The target is a DUF192 domain-containing protein from Bacillales, possibly one domain of a longer chain: MAVINLASNQVIAENVKIADSFWPRLKGLMGIKSISEDFALHLIPCTSIHTFFMKFPIDVLYLDQKNNIVGMEENLQPGKIGKKFSHAHSVIELHAGKVAQTGMTVGQTLTIVDMEGKLSKRVVQ
The starting binder is a nanobody, numbered here sequentially along the chain shown: QVQLQESGGGLEQAGDSLRLSCAASGLTDSRYNPGWFRQAPGKEREFVAYILSIIDSTYYTNSVKGRFTISRDNAKNTVYLQMNSLKPEDTAVYYCARLRLNRSGDPLDGVDYWGQGTQVTVSS

Predicted structure:
Amino acid sequence: MAVINLASNQVIAENVKIADSFWPRLKGLMGIKSISEDFALHLIPCTSIHTFFMKFPIDVLYLDQKNNIVGMEENLQPGKIGKKFSHAHSVIELHAGKVAQTGMTVGQTLTIVDMEGKLSKRVVQ
Amino acid sequence: QVQLQESGGGLEQAGDSLRLSCAASGLTDSRYNPGWFRQAPGKEREFVAYILSIIDSTYYTNSVKGRFTISRDNAKNTVYLQMNSLKPEDTAVYYCARLRLNRSGDPLDGVDYWGQGTQVTVSS
Repeated sequence: MAVINLASNQVIAENVKIADSFWPRLKGLMGIKSISEDFALHLIPCTSIHTFFMKFPIDVLYLDQKNNIVGMEENLQPGKIGKKFSHAHSVIELHAGKVAQTGMTVGQTLTIVDMEGKLSKRVVQ
Repeated sequence: QVQLQESGGGLEQAGDSLRLSCAASGLTDSRYNPGWFRQAPGKEREFVAYILSIIDSTYYTNSVKGRFTISRDNAKNTVYLQMNSLKPEDTAVYYCARLRLNRSGDPLDGVDYWGQGTQVTVSS
């Protein structure tokens, strides 16, 4: 699984977890000591988040139903309630600093793909 | 090893259409996305369009959106750039390319294979 920014042909993260049921969404990253720079948690459906019981800051992307970035929060500290953004449908949680490192901006479109199932060497016939 | 060869360049009048082709030889690795770049005289090579092969989705630089269309024919191992409503600003050497996903945010950083280039000249 990878998060790709379509505007730049760019890999944002390749260690992606999907939280698409009640308990994984509720748990999020609570109690975890750290995440790698290549980690992403995709919470879907999800319109808002909190960082209670987290041990490290995160970067947060808010996506609409078409995976356009409609909001971002950088370096959101533990023990906070995230902002609300109109049209948010899902959230991606990232290693703190990832947004600055990658240059992502509101309005850009992300895609989340299974890279292992789609990576193959083509033979020209 | 991939070798890329552009064709179809030429001299056109503003408002005309032109189709560029890029034939590839050798093995095609699915990690590489086909793309087009261009370089006007005295300017740096700039991104034009690419296909994200994994989801077969296209992306275009703003100055060509709605006028240019990238496509491919996998049976012929050929990538096309259909250029409609040509403007004098489109005058450049056009290069086909194969791009791996980058981490920098600059599509140029992911290019491992370039074609030789084909000249497109658009007169007013």
Every structure and every change in binding described below is computed, and none has been confirmed by measurement.

The first mutant carries three substitutions: Thr28 to Ser and Ser30 to Tyr in the first binding loop (CDR1), and Leu52 to Phe in the second (CDR2). In the starting design, Thr28 only grazes the target's Arg122 and Val124, Ser30 makes a similarly slight contact with Leu119, and Leu52 packs against Ile4. Binding to the target after these three changes: improved, by the model's tentative estimate. All three are carried forward, and the mutant becomes the template, meaning the best design so far. Ser28 has no lasting contact. Tyr30 places a side-chain hydrogen bond on the backbone of Lys118, and Phe52 reaches Ile4, Leu6, Thr111 and Val113. The larger aromatic ring probably helps by covering more of this largely greasy patch, though the three changes are not separated.

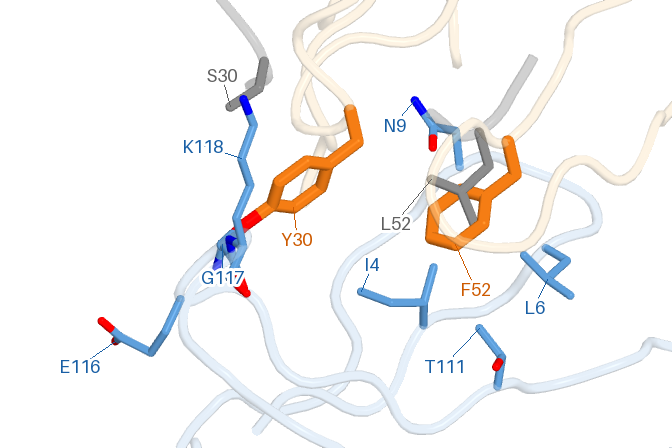
Close-up of Leu52 to Phe and Ser30 to Tyr, with the old side chains in gray, the new ones in orange and the target's Ile4, Leu6, Asn9, Thr111, Glu116, Gly117 and Lys118 in blue. Here and below, any dashes link polar atoms that lie close in one sampled model; the discussion ignores those that don't recur across predictions.

The next mutant changes two residues of the third loop (CDR3): Leu99 to Asp and Arg103 to Thr. Leu99 lightly touches the target's Asn9. Arg103 does much more: its backbone hydrogen-bonds to Gln10, its side chain packs on Val11, and its positive charge forms salt bridges with Glu14 and Asp38. Once both substitutions are made, the binder is predicted to grip the target far more loosely than the template does, so neither is kept. The model offers no reliable placement for the mutant, which leaves no new contacts to read. A likely contributor is that threonine has no charge with which to answer Glu14 and Asp38.

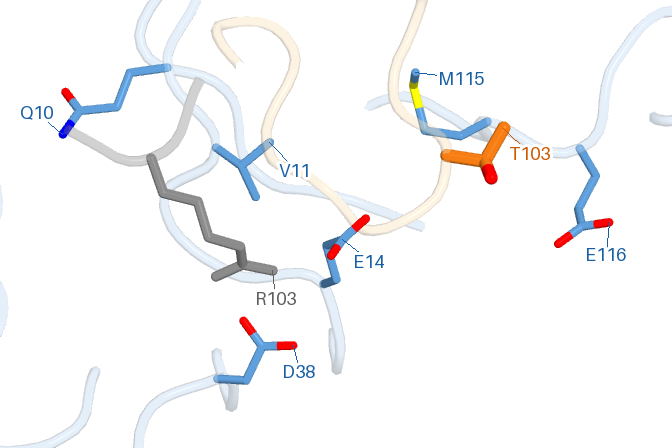
Close-up of Arg103 to Thr, the variant laid onto the earlier design's pose, with the target's Gln10, Val11, Glu14, Asp38, Met115 and Glu116.

Now three residues of the second loop change together: Tyr50 to Arg, Ile55 to Val and Tyr59 to Phe. Tyr50 packs on the target's Asn9 and uses its side chain to hydrogen-bond to the backbone of Leu6 and Asn9. Ile55 packs on Leu6 and Thr111, and Tyr59 packs on Leu6. The trio is evaluated for its effect on binding to the target, and the computed call is strongly unfavorable. The template stands. The predicted complex is too uncertain to show what the new side chains do. Arginine is polar but long and charged, so it may simply be a poor stand-in for tyrosine at position 50; the shares of the other two changes are unknown.

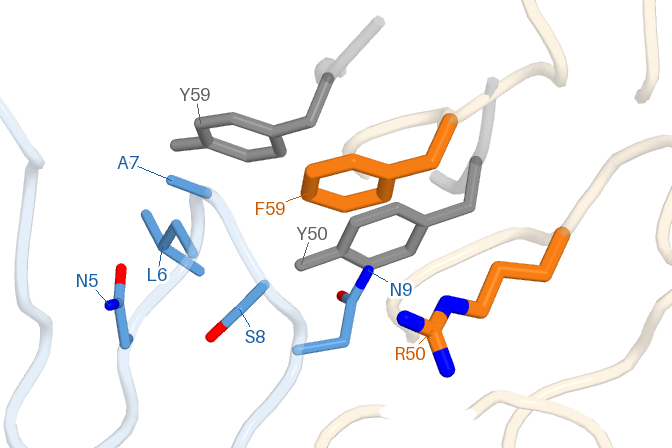
Close-up of Tyr50 to Arg and Tyr59 to Phe, with the target's Asn5, Leu6, Ala7, Ser8 and Asn9.

Two neighbors in the third loop come next: Leu101 to Ile and Asn102 to Lys. Leu101 packs on the target's Ile4, Asn9, Val11 and Met115. Asn102 packs on Gln10, hydrogen-bonds through its side chain to the backbone of Ser8 and Asn9, and pairs backbone to backbone with Asn9 and Val11. Binding to the target after this double change: sharply reduced, according to the prediction. The template is unchanged. Ile101 keeps most of the packing, trading Asn9 for Gln10. Lys102 keeps the backbone pairing and the bond to Ser8, but its side chain no longer bonds to Asn9. Elsewhere, Tyr50 loses its bond to Asn9, Arg103 its salt bridge to Asp38, and Pro107 its packing on Ser8. The loss probably reflects this wider loosening, which cannot be assigned to either substitution.

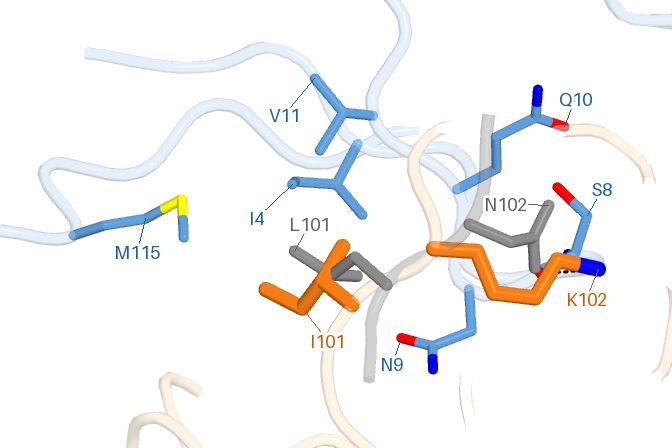
Close-up of Asn102 to Lys and Leu101 to Ile, with the target's Ile4, Ser8, Asn9, Gln10, Val11 and Met115.

Another mutant combines Phe52 to Leu, Tyr59 to His and, in the third loop, Gly105 to Asp. Phe52 packs on the target's Ile4, Leu6, Thr111 and Val113; Tyr59 packs on Leu6; Gly105 only brushes Ser8 and Gln10. Once these are in place, the binder is expected to grip the target far more loosely than the template does, and all three are dropped. No dependable pose comes out of the modelling. Returning position 52 to leucine gives up the aromatic ring and some of its reach, which may contribute, but the histidine and the added negative charge are equally open to blame.

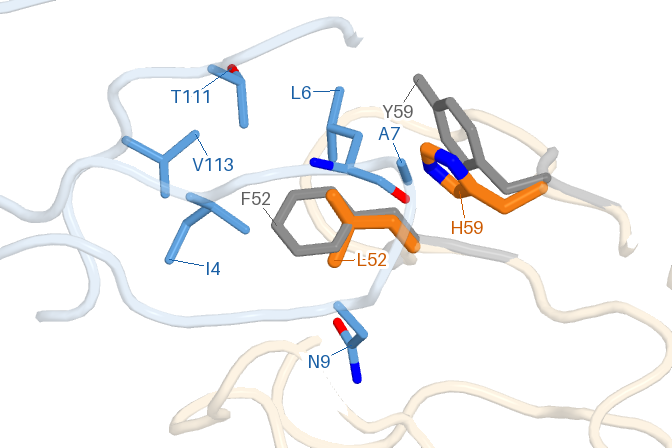
Close-up of Phe52 to Leu and Tyr59 to His, the variant laid onto the earlier design's pose, with the target's Ile4, Leu6, Ala7, Asn9, Thr111 and Val113.

Tyr59 is changed again, this time to Leu, alongside Leu99 to Tyr and Pro107 to Leu in the third loop. In the template, Tyr59 packs on the target's Leu6, Leu99 barely meets Asn9, and Pro107 packs on Ser8. The combination is evaluated for its effect on binding to the target, and the predicted call is heavily unfavorable. The template remains as it was. With the binding pose unresolved, the contacts do not say which of the three changes does the damage, or why.

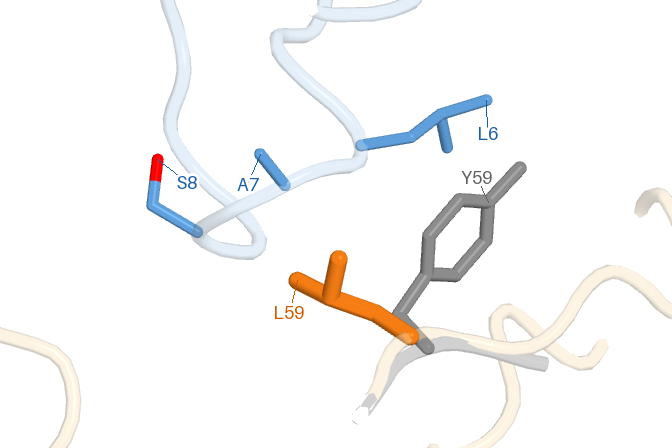
Close-up of Tyr59 to Leu, the variant laid onto the earlier design's pose, with the target's Leu6, Ala7 and Ser8.

The next pair is Phe52 to Val and Ser104 to Gln. Phe52 sits in the second loop against the target's Ile4, Leu6, Thr111 and Val113, while Ser104, in the third loop, has only a glancing contact with Gln10. Binding to the target after the two substitutions: greatly reduced, as far as the model can tell. Neither is carried forward. The model does not settle on a trustworthy arrangement. Valine is greasy like phenylalanine but much smaller, so it probably covers less of the patch; Gln104 may also matter.

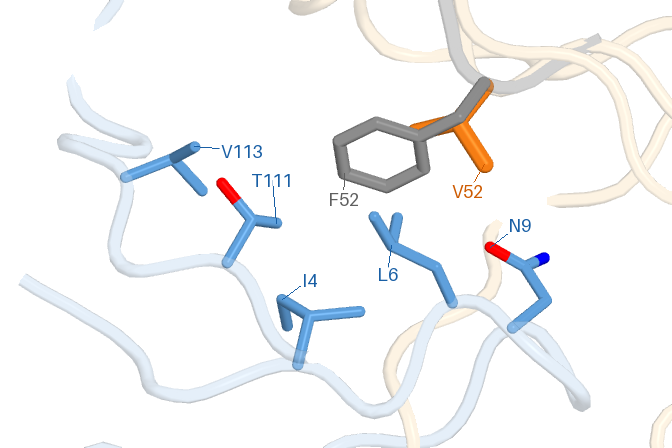
Close-up of Phe52 to Val, the variant laid onto the earlier design's pose, with the target's Ile4, Leu6, Asn9, Thr111 and Val113.

Here Tyr59 becomes Asn and Leu101 becomes Pro. Tyr59 packs on the target's Leu6, and Leu101 packs on Ile4, Asn9, Val11 and Met115. Once both changes are made, the binder is predicted to grip the target more tightly than the template does. Both are kept, and this mutant is the new template. The contacts do not explain the gain: Asn59 still packs on Leu6, but Pro101 keeps only Asn9 and Met115, and Asn102 loses its side-chain bonds to the backbone of Ser8 and Asn9. Proline is a rigid residue, and a steadier loop is one possible benefit, though nothing here demonstrates it.

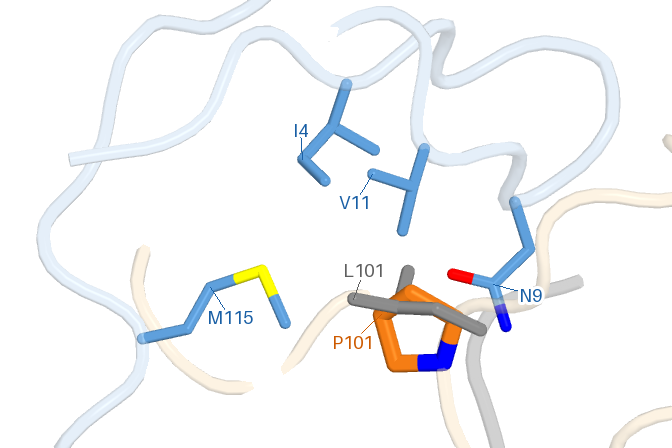
Close-up of Leu101 to Pro, with the target's Ile4, Asn9, Val11 and Met115.

In the third loop, Asn102 now changes to Tyr and Arg103 to Lys. Asn102 holds the target through backbone pairing with Asn9 and Val11. Arg103 still has its backbone bond to Gln10, its packing on Val11 and its salt bridges to Glu14 and Asp38. The pair is evaluated for its effect on binding to the target, and the modelled call is very unfavorable, so the template does not change. No pose can be relied on. Lysine keeps the positive charge, so loss of charge cannot be the explanation, and the bulky Tyr102 is just as plausible a cause as Lys103.

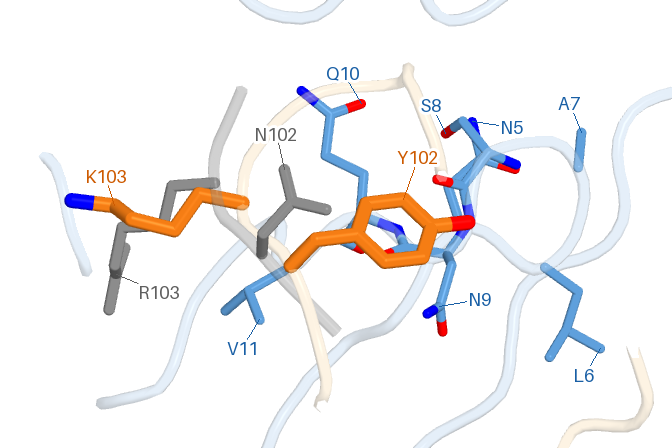
Close-up of Arg103 to Lys and Asn102 to Tyr, the variant laid onto the earlier design's pose, with the target's Asn5, Leu6, Ala7, Ser8, Asn9, Gln10 and Val11.

The following mutant has Ser28 to Arg in the first loop and Tyr50 to Trp in the second. Ser28 has no lasting contact, whereas Tyr50 packs on the target's Asn9 and hydrogen-bonds to the backbone of Leu6 and Asn9. Binding to the target after these changes: much reduced, on the computed evidence. Both are set aside. Arg28 finds no steady partner. Trp50 packs on Ser8 and Asn9 but makes neither of tyrosine's hydrogen bonds. Asn59 gains a bond to the backbone of Ala7 and Pro101 regains Ile4, while Ile55 loses Thr111, Asn59 loses Leu6 and Pro107 loses Ser8. An aromatic ring alone is apparently not enough at position 50; tyrosine's polar end seems to count too.

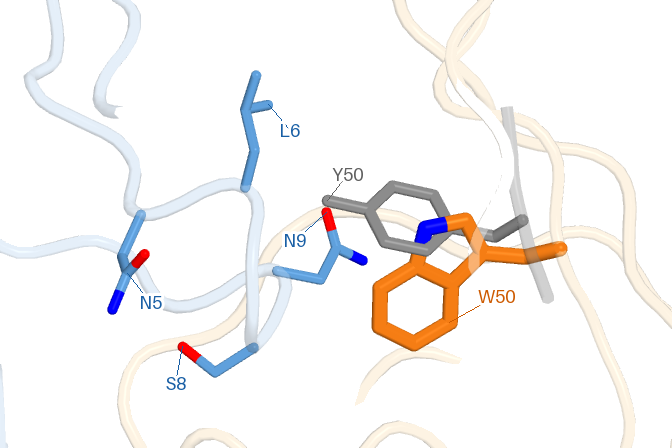
Close-up of Tyr50 to Trp, with the target's Asn5, Leu6, Ser8 and Asn9.

Position 50 changes once more, Tyr50 to Gln, together with Arg100 to Met in the third loop. Tyr50 has the packing and the two hydrogen bonds just described, and Arg100 hydrogen-bonds through its backbone to the target's Asn9. Once the pair is introduced, the binder is predicted to grip the target far more loosely than the template does. The template holds. The placement is too uncertain to interpret. Glutamine can hydrogen-bond but has no aromatic ring, which may be its weakness here, though Met100 could share the blame.

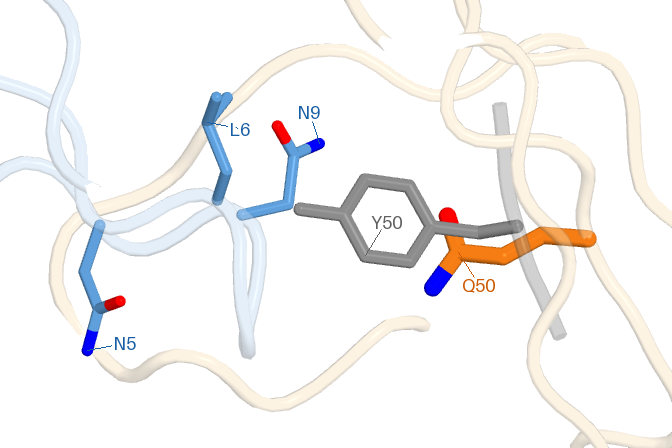
Close-up of Tyr50 to Gln, with the target's Asn5, Leu6 and Asn9.

Next come Ser57 to Ile in the second loop and Arg103 to Phe in the third. Ser57 scarcely meets the target's Leu6; Arg103 is the residue bridging to Glu14 and Asp38. The double substitution is evaluated for its effect on binding to the target, and the call, again a prediction, is strongly unfavorable. Neither change survives. The model gives no firm pose. Phenylalanine could still offer greasy contact, but it cannot pair with two acidic residues, a likely part of the loss.

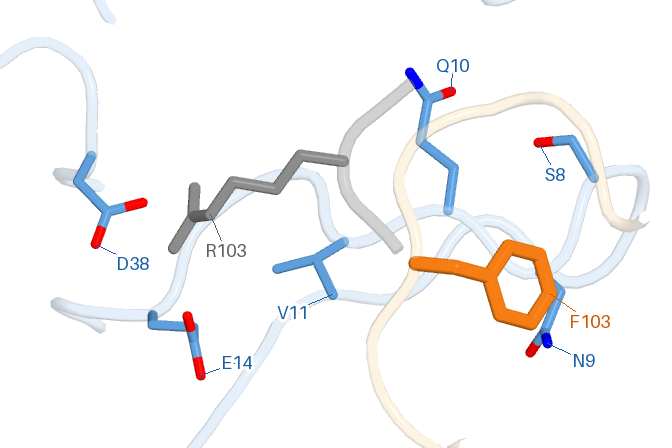
Close-up of Arg103 to Phe, the variant laid onto the earlier design's pose, with the target's Ser8, Asn9, Gln10, Val11, Glu14 and Asp38.

Two residues of the first loop are now exchanged: Arg31 to Lys and Asn33 to Asp. Arg31 skims the target's Met115, and Asn33 hydrogen-bonds to Asn9. Binding to the target after the two changes: improved, in the model's provisional view. Both are adopted, and the mutant becomes the template. Asp33 keeps the bond to Asn9 and adds a salt bridge to Lys118, while Lys31 lies loosely near Gly117 and Lys118. The binder also shifts: Ser53 gains a hydrogen bond to Lys118, Arg100 packs on Lys121 and Pro101 on Ile4, at the cost of Tyr30's packing on Arg122, Arg100's backbone bond to Asn9 and Pro101's contact with Met115. A negative charge facing a lysine is the likeliest benefit.

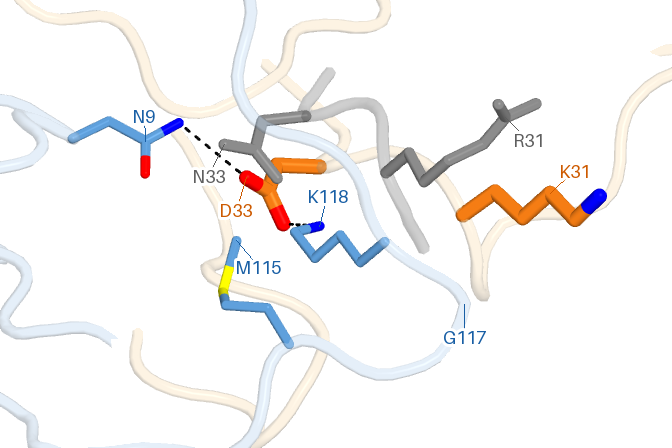
Close-up of Asn33 to Asp and Arg31 to Lys, with the target's Asn9, Met115, Gly117 and Lys118.

Ser57 to Asn is then paired with Arg103 to Gly. In the shifted pose Ser57 packs on the target's Leu6, and Arg103 retains Gln10, Val11, Glu14 and Asp38. Once both are made, the binder is expected to grip the target far more loosely than the template does, and the template stays. No convincing pose emerges. Glycine has no side chain at all, so the salt bridges cannot form; the effect of Asn57 remains hidden.

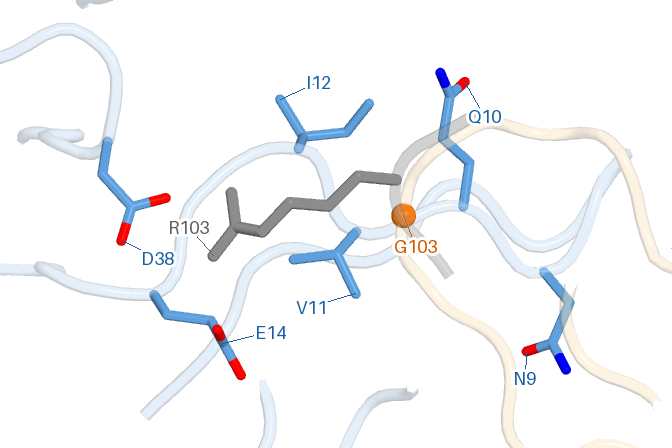
Close-up of Arg103 to Gly, the variant laid onto the earlier design's pose, with the target's Asn9, Gln10, Val11, Ile12, Glu14 and Asp38.

Another mutant has Ser57 to Pro and Gly105 to Asp. Ser57 packs on the target's Leu6, and Gly105 lies at the margin of Ser8 and Gln10. The two are evaluated for their effect on binding to the target, and the predicted call is markedly unfavorable. Both are discarded. The binder moves on the target, and neither new residue makes a stable contact. Ile54 loses Met115 and Asn59 loses Leu6. The contacts show a weakened second loop but not which substitution causes it.

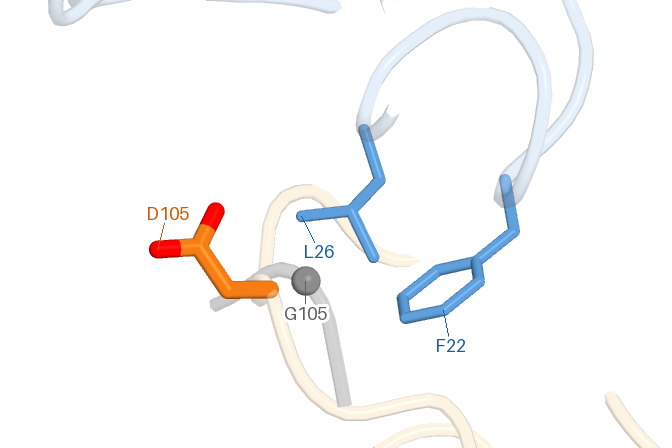
Close-up of Gly105 to Asp, the old binder laid onto the new pose, with the target's Phe22 and Leu26.

In the second loop, Tyr50 changes to Ile and Ser53 to Asp. Tyr50 packs on the target's Leu6 and Asn9 and bonds to the backbone of both; Ser53 hydrogen-bonds to Lys118. Binding to the target after this pair: severely reduced, by computed estimate. The template is retained. The model cannot place the mutant with confidence. Isoleucine offers greasy bulk but no side-chain hydrogen bond, a probable handicap. Asp53 might be expected to suit Lys118, yet nothing here shows that it does.

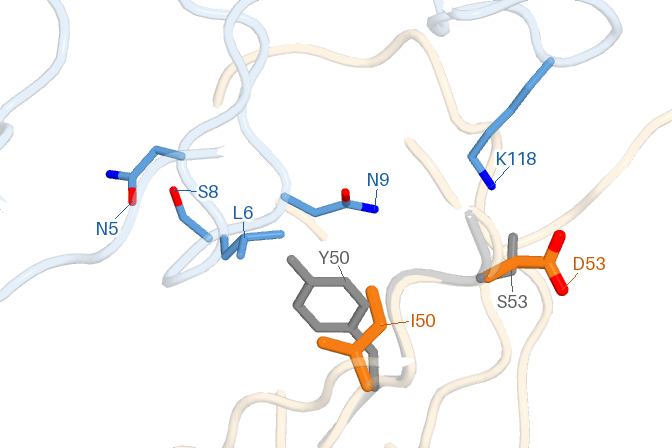
Close-up of Tyr50 to Ile and Ser53 to Asp, the variant laid onto the earlier design's pose, with the target's Asn5, Leu6, Ser8, Asn9 and Lys118.

The next two substitutions both introduce valine: Asn59 to Val and Asn102 to Val. Asn59 packs on the target's Leu6, and Asn102 pairs through its backbone with Asn9 and Val11. Once they are made, the binder is predicted to grip the target far more loosely than the template does, so neither is retained. The pose shifts. Val59 packs on Asn9 instead, and Val102 keeps only the pairing with Val11. Phe52 gains Asn9, Gln10 and Val11, but Asp33 loses both its bond to Asn9 and its salt bridge to Lys118, and Tyr50 loses its bond to Leu6. The added greasy contact probably does not repay the lost polar ones.

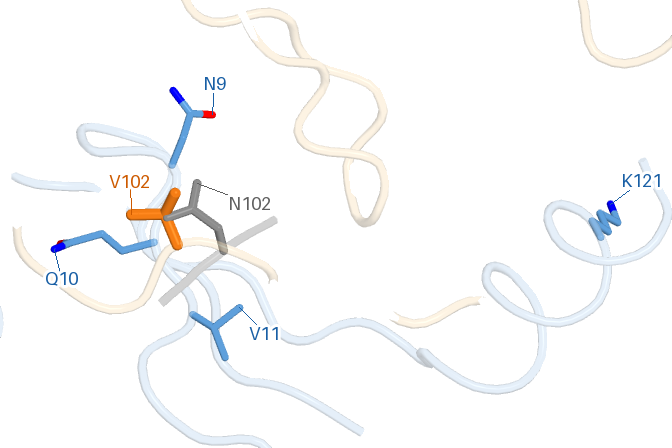
Close-up of Asn102 to Val, with the target's Asn9, Gln10, Val11 and Lys121.

A further mutant joins Tyr30 to Gly, Leu99 to Ile and Pro107 to Phe. Tyr30 now hydrogen-bonds to the backbone of the target's Glu116, Leu99 touches Asn9 lightly, and Pro107 packs on Ser8. The trio is evaluated for its effect on binding to the target, and the modelled call is unfavorable, plainly but not drastically. The template keeps its place. Gly30 makes no steady contact, Ile99 is as marginal as before, and Phe107 spreads over Ala7, Ser8 and Asn9. Asn59 gains a bond to the backbone of Leu6, and Arg100 packs on Lys118 and Ser120. Against that, Asp33 loses Asn9, Tyr50 loses its bond to Asn9, and Ser53 loses Lys118. More packing at position 107 evidently does not offset the polar losses.

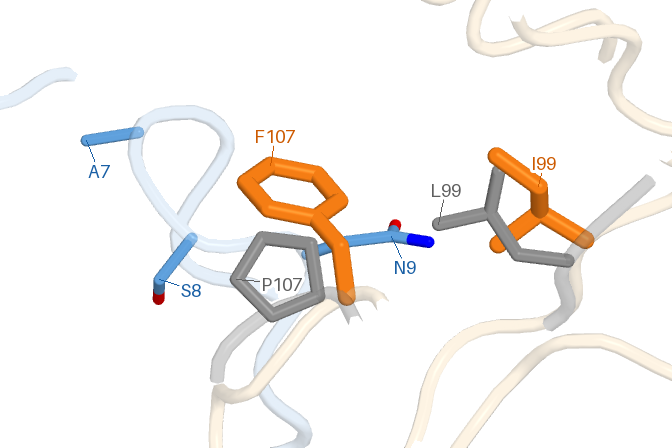
Close-up of Pro107 to Phe and Leu99 to Ile, with the target's Ala7, Ser8 and Asn9.

The best design overall is therefore the template that gained Lys31 and Asp33, which also carries Ser28, Tyr30, Phe52, Asn59 and Pro101. It is predicted to bind far better than the starting nanobody: QVQLQESGGGLEQAGDSLRLSCAASGLSDYKYDPGWFRQAPGKEREFVAYIFSIIDSTNYTNSVKGRFTISRDNAKNTVYLQMNSLKPEDTAVYYCARLRPNRSGDPLDGVDYWGQGTQVTVSS

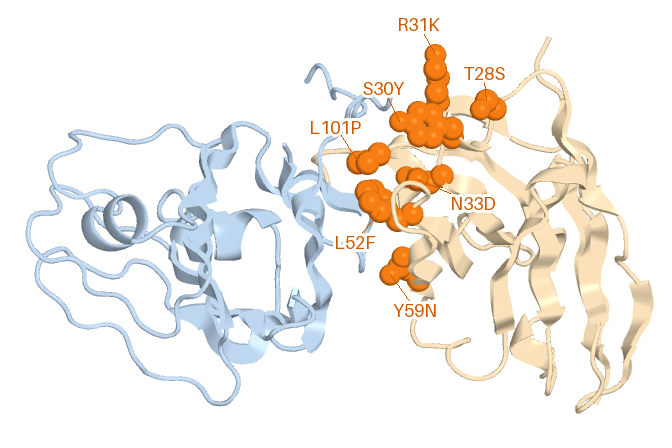
The whole final complex, with the target in pale blue, the binder in pale orange and the side chains that differ from the start as orange spheres.

What this target wants from a binder can be stated only as what the predictions favor, because substitutions always came in groups. At position 50 they favor tyrosine, which combines an aromatic ring with hydrogen bonds to the backbone of Leu6 and Asn9; arginine, tryptophan, glutamine and isoleucine all appear in much weaker mutants. At position 52 they favor a large aromatic side chain over leucine or valine, set against Ile4, Leu6, Thr111 and Val113. Arg103 looks like the anchor for Glu14 and Asp38, and threonine, lysine, phenylalanine and glycine there all accompany large losses, although lysine's failure may belong to its partner. Near Lys118, an acidic residue at position 33 is favored, with tyrosine at position 30 as a plausible helper. Asn102 is best left alone, since its backbone pairs with Asn9 and Val11 and no replacement tried there did well. Asparagine at 59 and proline at 101 are favored as a pair, for reasons the contacts leave open. The predictions also advise caution with changes at Ser57, Gly105 and Pro107, and against trading polar contacts for extra greasy surface.